# Changing a minibinder against UPF0235 protein H0921_06575

The target is UPF0235 protein H0921_06575 from Gemmataceae.

Target sequence: MTTLTVHNHPEGVVVEIWVQPRAKQNAFLGIHDGKWRIALTAPAQQGRANAALMAFLAEWLHLRRSQIVLLRGQTHRHKTLLLRDVTENQLRQHLRSLFSEGE

Starting binder: SEEFEDFDDFLDLMFLAGMLYAMRGAKDPEAALELFLEYAGDYSPRQRRMLEEMIAMFRAAQRAQQ

Co-folded model of the target and the binder:
Amino acid sequence: MTTLTVHNHPEGVVVEIWVQPRAKQNAFLGIHDGKWRIALTAPAQQGRANAALMAFLAEWLHLRRSQIVLLRGQTHRHKTLLLRDVTENQLRQHLRSLFSEGE
Amino acid sequence: SEEFEDFDDFLDLMFLAGMLYAMRGAKDPEAALELFLEYAGDYSPRQRRMLEEMIAMFRAAQRAQQ
Repeated sequence: MTTLTVHNHPEGVVVEIWVQPRAKQNAFLGIHDGKWRIALTAPAQQGRANAALMAFLAEWLHLRRSQIVLLRGQTHRHKTLLLRDVTENQLRQHLRSLFSEGE
Repeated sequence: SEEFEDFDDFLDLMFLAGMLYAMRGAKDPEAALELFLEYAGDYSPRQRRMLEEMIAMFRAAQRAQQ
């Protein structure tokens, strides 16, 4: 059975994320147990990791920050986010374009 | 366009795109690669090979610039 990491939602897609704070580099580290594993340099305290996560995703996925809504996990490493006004296929196309220089 | 969206292909795409993004945006790309190595135990054998090839290519490019 395929373990997709995003779920369709009427307003976009929902993603489950595991945040690793105080890392040496912001990075998408891969997917484990259905969660996007994201390293952030920001500390875990009081919304800093959340703000850093949203900024990272906006830049990496070419979304506006207003498209990224924290649904669950305000104070936990496991976070559930809604990416508004984007489909799974659009995310796949964008990620392919990052991999294919010149396109 | 392809009619199937293979689970393995998508996960590999996300992995490679994430690595490429981290290296292109990093002030210290070596530190970005070391972070991936730190968590390599969670990667599939295919993902490990991709990581190792990217590290080798990055290090070869660094030596060519010297």

All structures and binding outcomes here are computed predictions, and none has been measured.

## F7→L/Y21→F

With F7→L/Y21→F, predicted binding is sharply reduced relative to the starting design. Binder F7 only grazes target T3 and L4, whereas Y21, also on helix 1, lies against target F56, E59 and W60 and hydrogen bonds to E59. The variant has no reliable placement. The missing tyrosine hydroxyl is the likelier cause, though this pair cannot establish that.

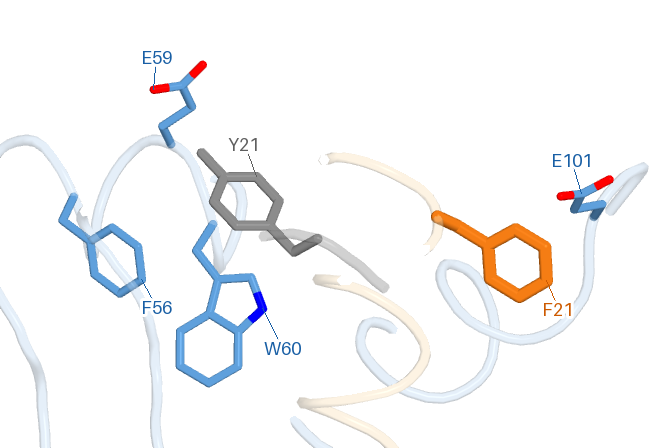
Y21→F overlaid on the earlier pose, with the old side chain gray, the new one orange and target residues, including F56, E59 and W60, blue. In every panel, a dashed line is a polar contact in that particular model; a bond that most other predictions lack is treated as absent in the text.

## Y21→F

Y21→F alone also scores far below the starting design. Phenylalanine keeps the ring but cannot hydrogen bond to target E59, and the binder again fails to dock convincingly. Removing the hydroxyl is enough to cause the drop, which suggests that this bond helps anchor helix 1.

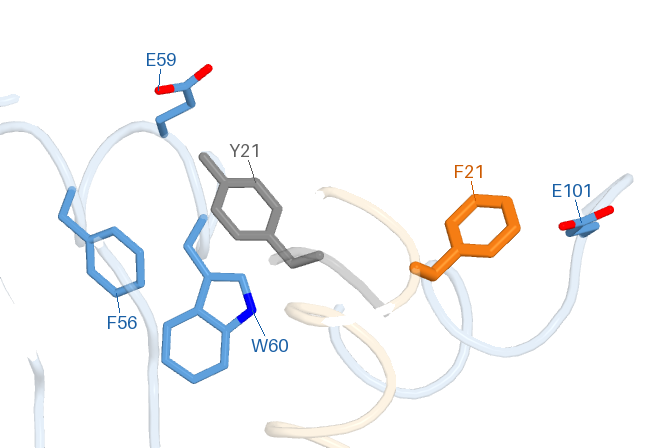
Y21→F overlaid on the earlier pose, beside target F56, E59 and W60.

## F7→M/F10→Y

The predicted effect of F7→M/F10→Y is negative. In the starting design, binder F10 rests against target R92 and F7 is peripheral, while the variant's contacts are too uncertain to read. A hydroxyl at position 10 may be awkward to accommodate, but the methionine could also be responsible.

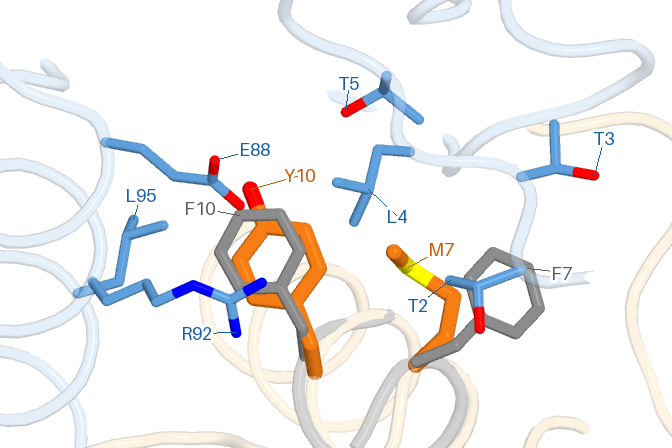
F7→M/F10→Y overlaid on the earlier pose, near target T3, L4 and R92.

## F7→W/F10→L

F7→W/F10→L leaves predicted binding essentially unchanged. The larger W7 settles against target T2 and L4, while binder L10 keeps the contact with target R92 and adds L4. Touching more of the target's N-terminus brings no net benefit here, so the starting design remains the current lead.

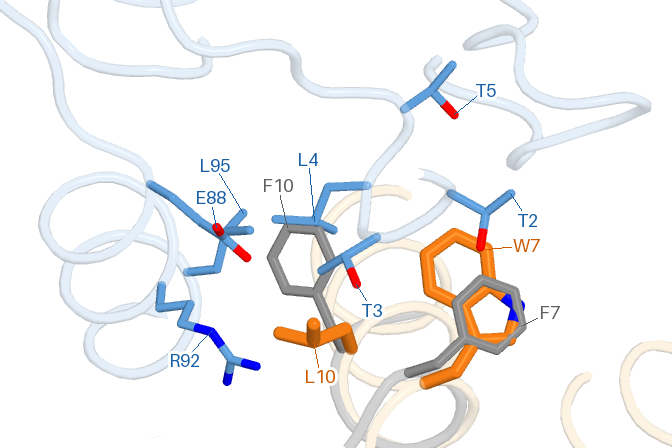
F7→W/F10→L with target T2, L4 and R92.

## L13→M

L13→M is predicted to diminish binding severely. Binder L13, on helix 1, fits against R92, L95 and R96 along a target helix, but with methionine no dependable complex emerges. Both side chains are hydrophobic, so shape may be the issue: a longer, more flexible chain could fit less well than a compact, branched one.

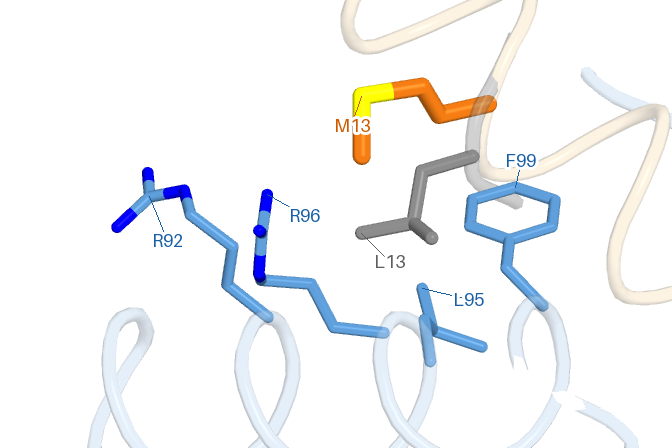
L13→M among target R92, L95, R96 and F99.

## D6→G/M14→Q

D6→G/M14→Q underperforms the current lead in silico. Binder D6 just brushes target R92, while M14 occupies a hydrophobic patch formed by target F28, I31, W36 and L95. The variant's position is uncertain. Glutamine would put a polar amide in that patch and glycine could loosen helix 1, so either change might explain the loss.

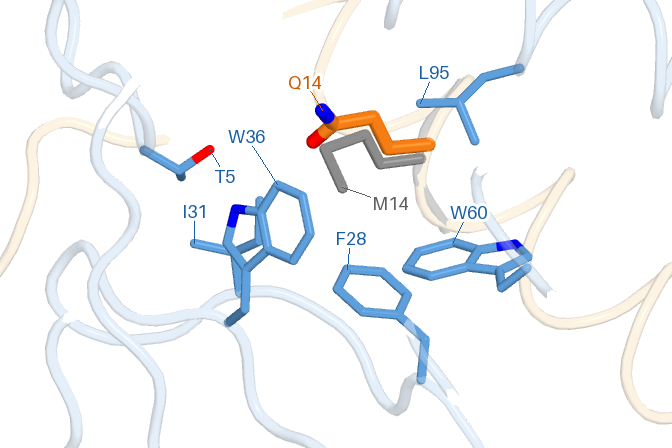
M14→Q overlaid on the earlier pose, facing target F28, I31, W36 and L95.

## F15→L/L35→F

Predicted binding is improved by F15→L/L35→F, and this variant becomes the current lead. Binder position 15 skims target F28, L29 and G30 with either side chain. On helix 2, binder L35 touches only target L29, whereas F35 also reaches K24, Q25 and A39. The ring's broader coverage plausibly drives the gain, although neither change is tested alone.

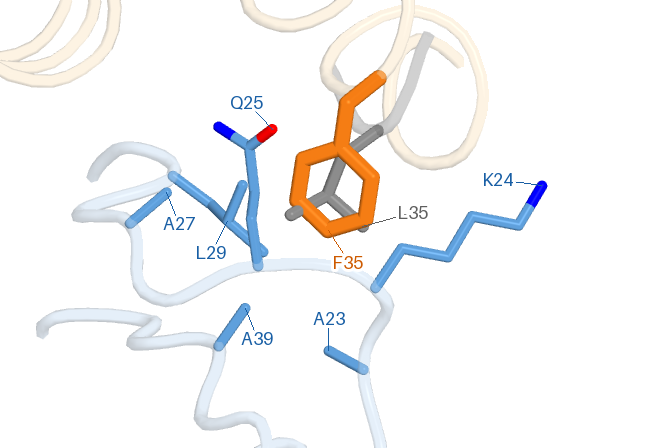
L35→F beside target K24, Q25, L29 and A39.

## M14→L

M14→L scores about level with the current lead and is not kept. Leucine retains target F28, I31 and L95 but gives up W36. Elsewhere, binder L15 gains a contact with target L29, and binder F7 loses one with target T2. The hydrophobic patch appears to accept either side chain.

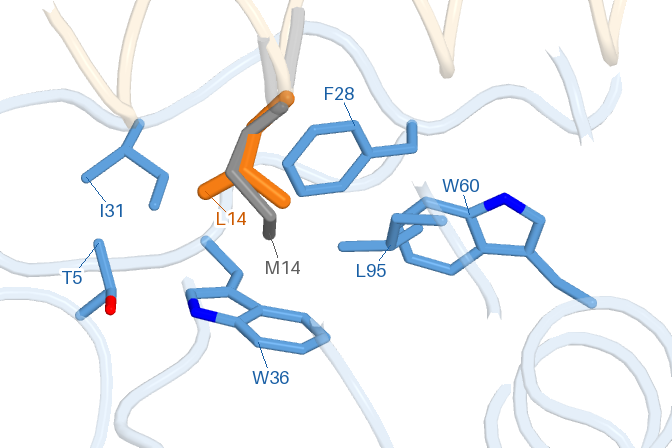
M14→L with target F28, I31, W36 and L95.

## F10→D/A31→L

F10→D/A31→L has a strongly negative predicted effect. Binder F10 leans on target R92, and binder A31 on helix 2 hardly reaches target Q25. Although aspartate could in principle pair with the arginine, no credible binding mode appears. Lost nonpolar surface at position 10 and crowding at position 31 are both possible causes.

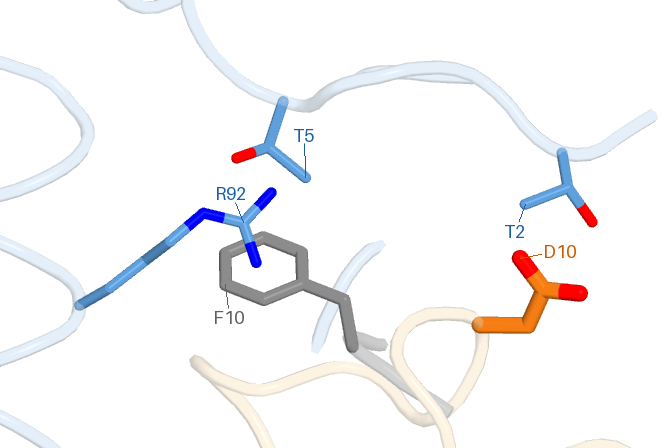
F10→D overlaid on the earlier pose, near target T2, T5 and R92.

## L13→V

Predicted binding holds roughly steady with L13→V, which is not carried forward. In the current lead, binder L13 contacts target F99, and valine does the same. Set beside the methionine result, this suggests that position 13 tolerates a shorter branched side chain better than a longer flexible one.

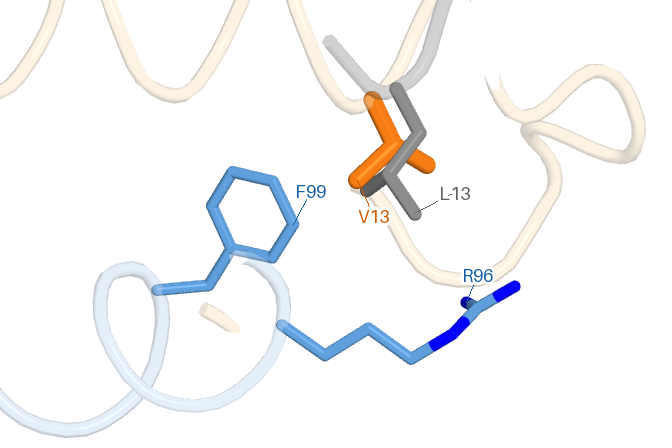
L13→V next to target R96 and F99.

## F36→T/Y39→V

F36→T/Y39→V falls far below the current lead in silico. These helix 2 aromatics both press against target L29, with F36 also touching target A27 and Y39 touching target Q20. The variant cannot be placed with confidence. Its smaller, β-branched residues offer less surface and favor helices less, so both packing and helix stability may suffer.

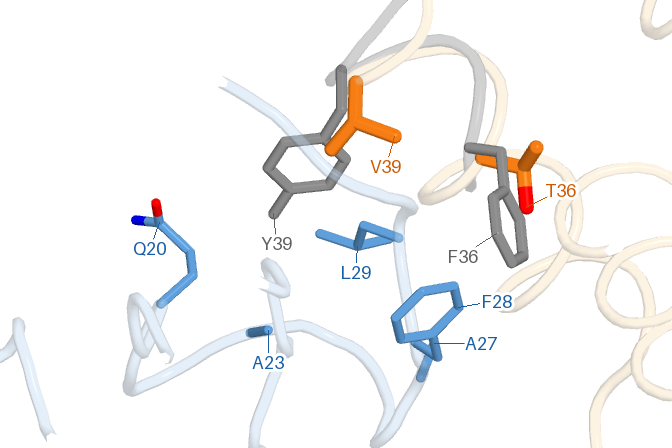
F36→T/Y39→V overlaid on the earlier pose, with target Q20, A27 and L29.

## F10→Y/M14→V

Predicted binding is greatly reduced by F10→Y/M14→V. The current lead uses F10 against target R92 and M14 against target F28, I31, W36 and L95, while the variant gives no trustworthy interface. Valine may be too short for that patch. However, F10→Y now appears in two unfavorable pairs, so it is also a suspect.

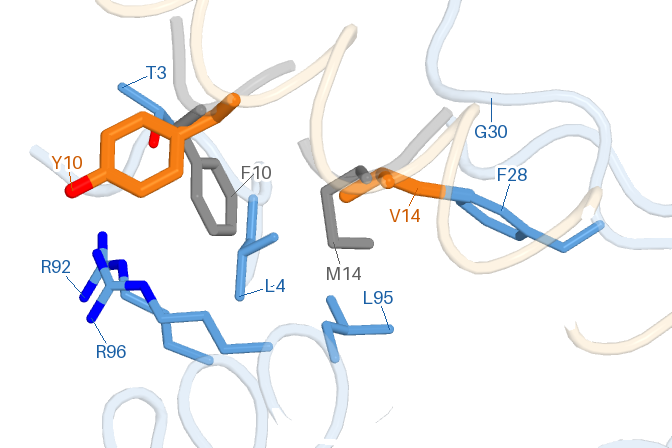
F10→Y/M14→V near target F28, R92 and L95.

## A17→M/F36→I

A17→M/F36→I underperforms in silico by a wide margin. Binder A17 normally meets target L95, and binder F36 covers target A27 and L29, but the variant has no well-defined docking. This is another large loss involving removal of the F36 ring, which hints that it matters, though methionine at position 17 could contribute.

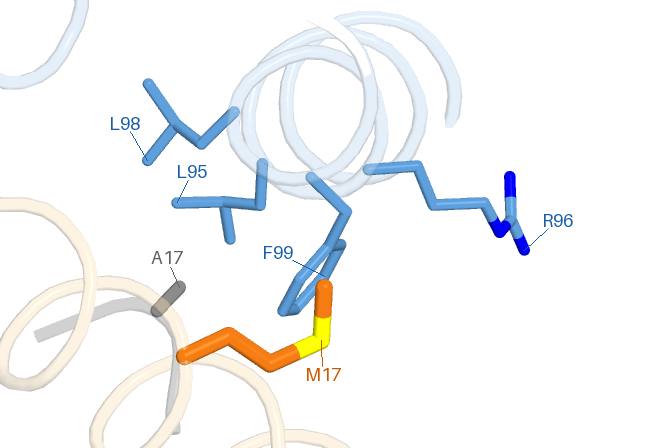
A17→M overlaid on the earlier pose, beside target L95, L98 and F99.

## E3→V/A17→L

The predicted effect of E3→V/A17→L is about neutral, and neither change is kept. Binder position 3, in a loop, makes no lasting target contact either way. Leucine at position 17 extends the alanine's contact with target L95 to L98 and F99. There seems to be room for a larger residue, without an evident reward.

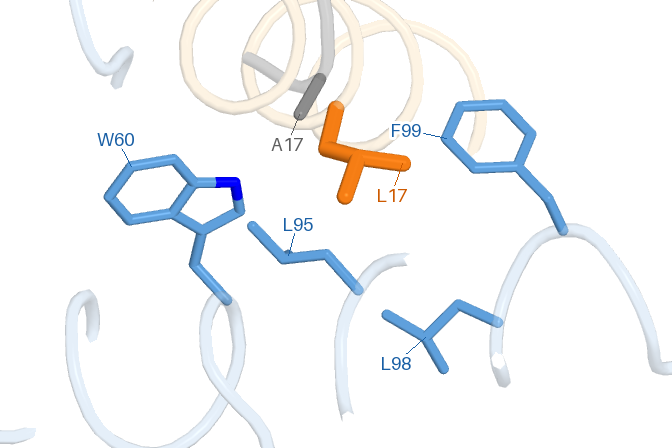
A17→L with target W60, L95, L98 and F99.

## L11→Y/G18→F

L11→Y/G18→F is predicted to diminish binding drastically. On helix 1, binder L11 sits against target T2 and I31, and G18 lies just within reach of target F28 and W60. The variant finds no convincing fit. Either new ring might hold the helix away from the target, especially where glycine previously allowed a close approach.

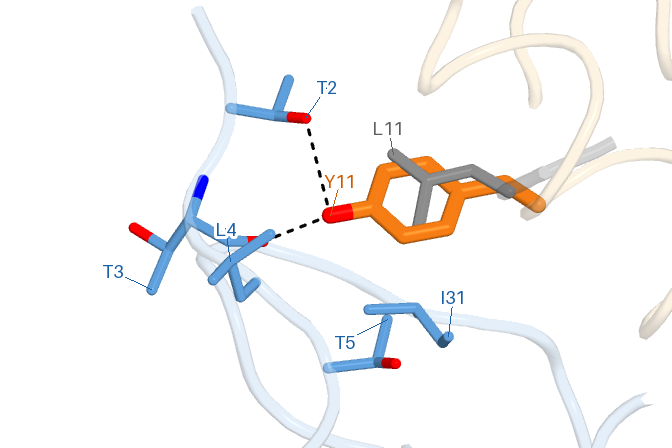
L11→Y near target T2, L4 and I31.

## D8→K

D8→K makes little difference to predicted binding, so the current lead stays. Binder D8 hydrogen bonds to target T2, while lysine has no consistent partner. Unlike the bond between binder Y21 and target E59, this one appears dispensable.

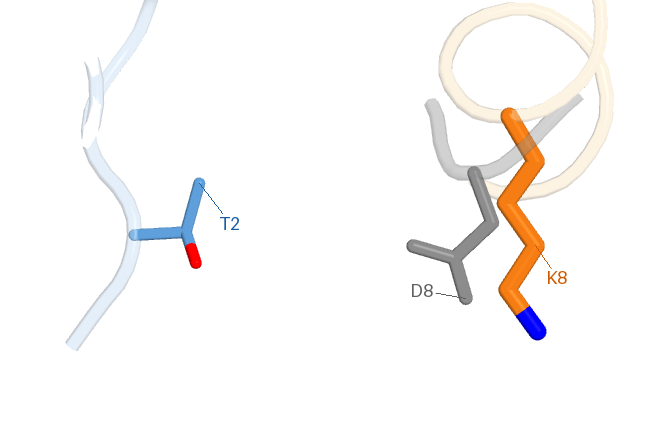
D8→K beside target T2.

## F10→L

F10→L outperforms the current lead in silico and is carried forward. Where phenylalanine contacts only target R92, leucine engages T5, E88, L91 and R92, suggesting that it nestles against the target helix better than the rigid ring does. Binder M14 also gains target T5, and binder Y39 regains a hydrogen bond to target Q20, while binder F7 loses target T2. The same change gives no gain in the earlier pairing with F7→W, so context seems to matter.

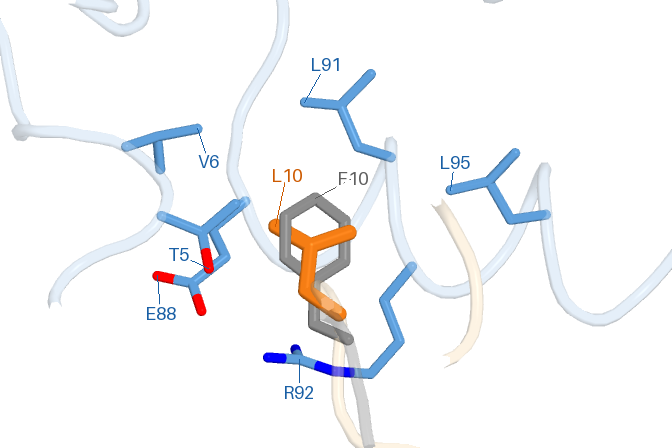
F10→L with the old binder overlaid on the new pose, among target T5, E88, L91 and R92.

## E5→A/M14→L

E5→A/M14→L is predicted to boost binding, and both changes join the current lead. Binder position 5 has no persistent target contact before or after. Binder L14 keeps the methionine's contacts with target F28, W36, W60 and L95 and drops T5, so contacts do not explain the gain. Since M14→L alone is neutral on an earlier lead, the benefit could come from E5→A or from leucine fitting better beside binder L10.

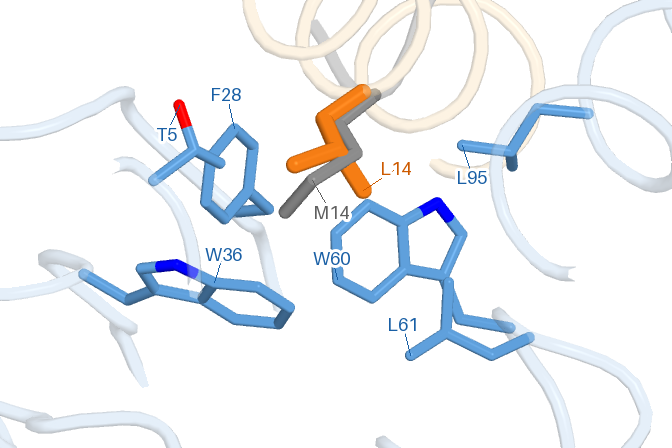
M14→L among target F28, W36, W60 and L95.

## The resulting design and what the target favors

The best design carries E5→A/F10→L/M14→L/F15→L/L35→F. Its predicted binding is far above that of the starting design, and its interface is modelled with confidence.

Final binder: SEEFADFDDLLDLLLLAGMLYAMRGAKDPEAALEFFLEYAGDYSPRQRRMLEEMIAMFRAAQRAQQ

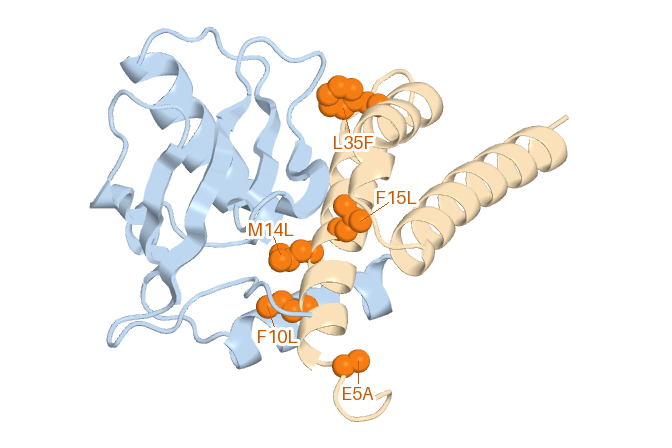
The whole final complex, with the target pale blue, the binder pale orange and side chains that differ from the start as orange spheres.

On binder helix 1, the predictions favor a face rich in leucine: L10 against target L91 and R92, L13 along target R92, L95 and R96, L11 on target F28 and I31, and L14 in the patch of target F28, W36, W60 and L95. Position 13 also tolerates valine, and position 14 methionine. Position 21 calls for tyrosine, whose hydroxyl reaches target E59.

On helix 2, they favor the aromatics F35, F36 and Y39 around target L29. The final model also has a salt bridge from binder D42 to target R37 and a hydrogen bond from binder Y43 to the backbone of target L29, though no variant tests either.

The clearest changes to avoid are Y21→F and L13→M. With less certainty, because the evidence comes from pairs, the predictions also disfavor polar residues at binder positions 10 and 14, valine at 14, bulky rings at 11 and 18, and loss of the rings at 36 and 39.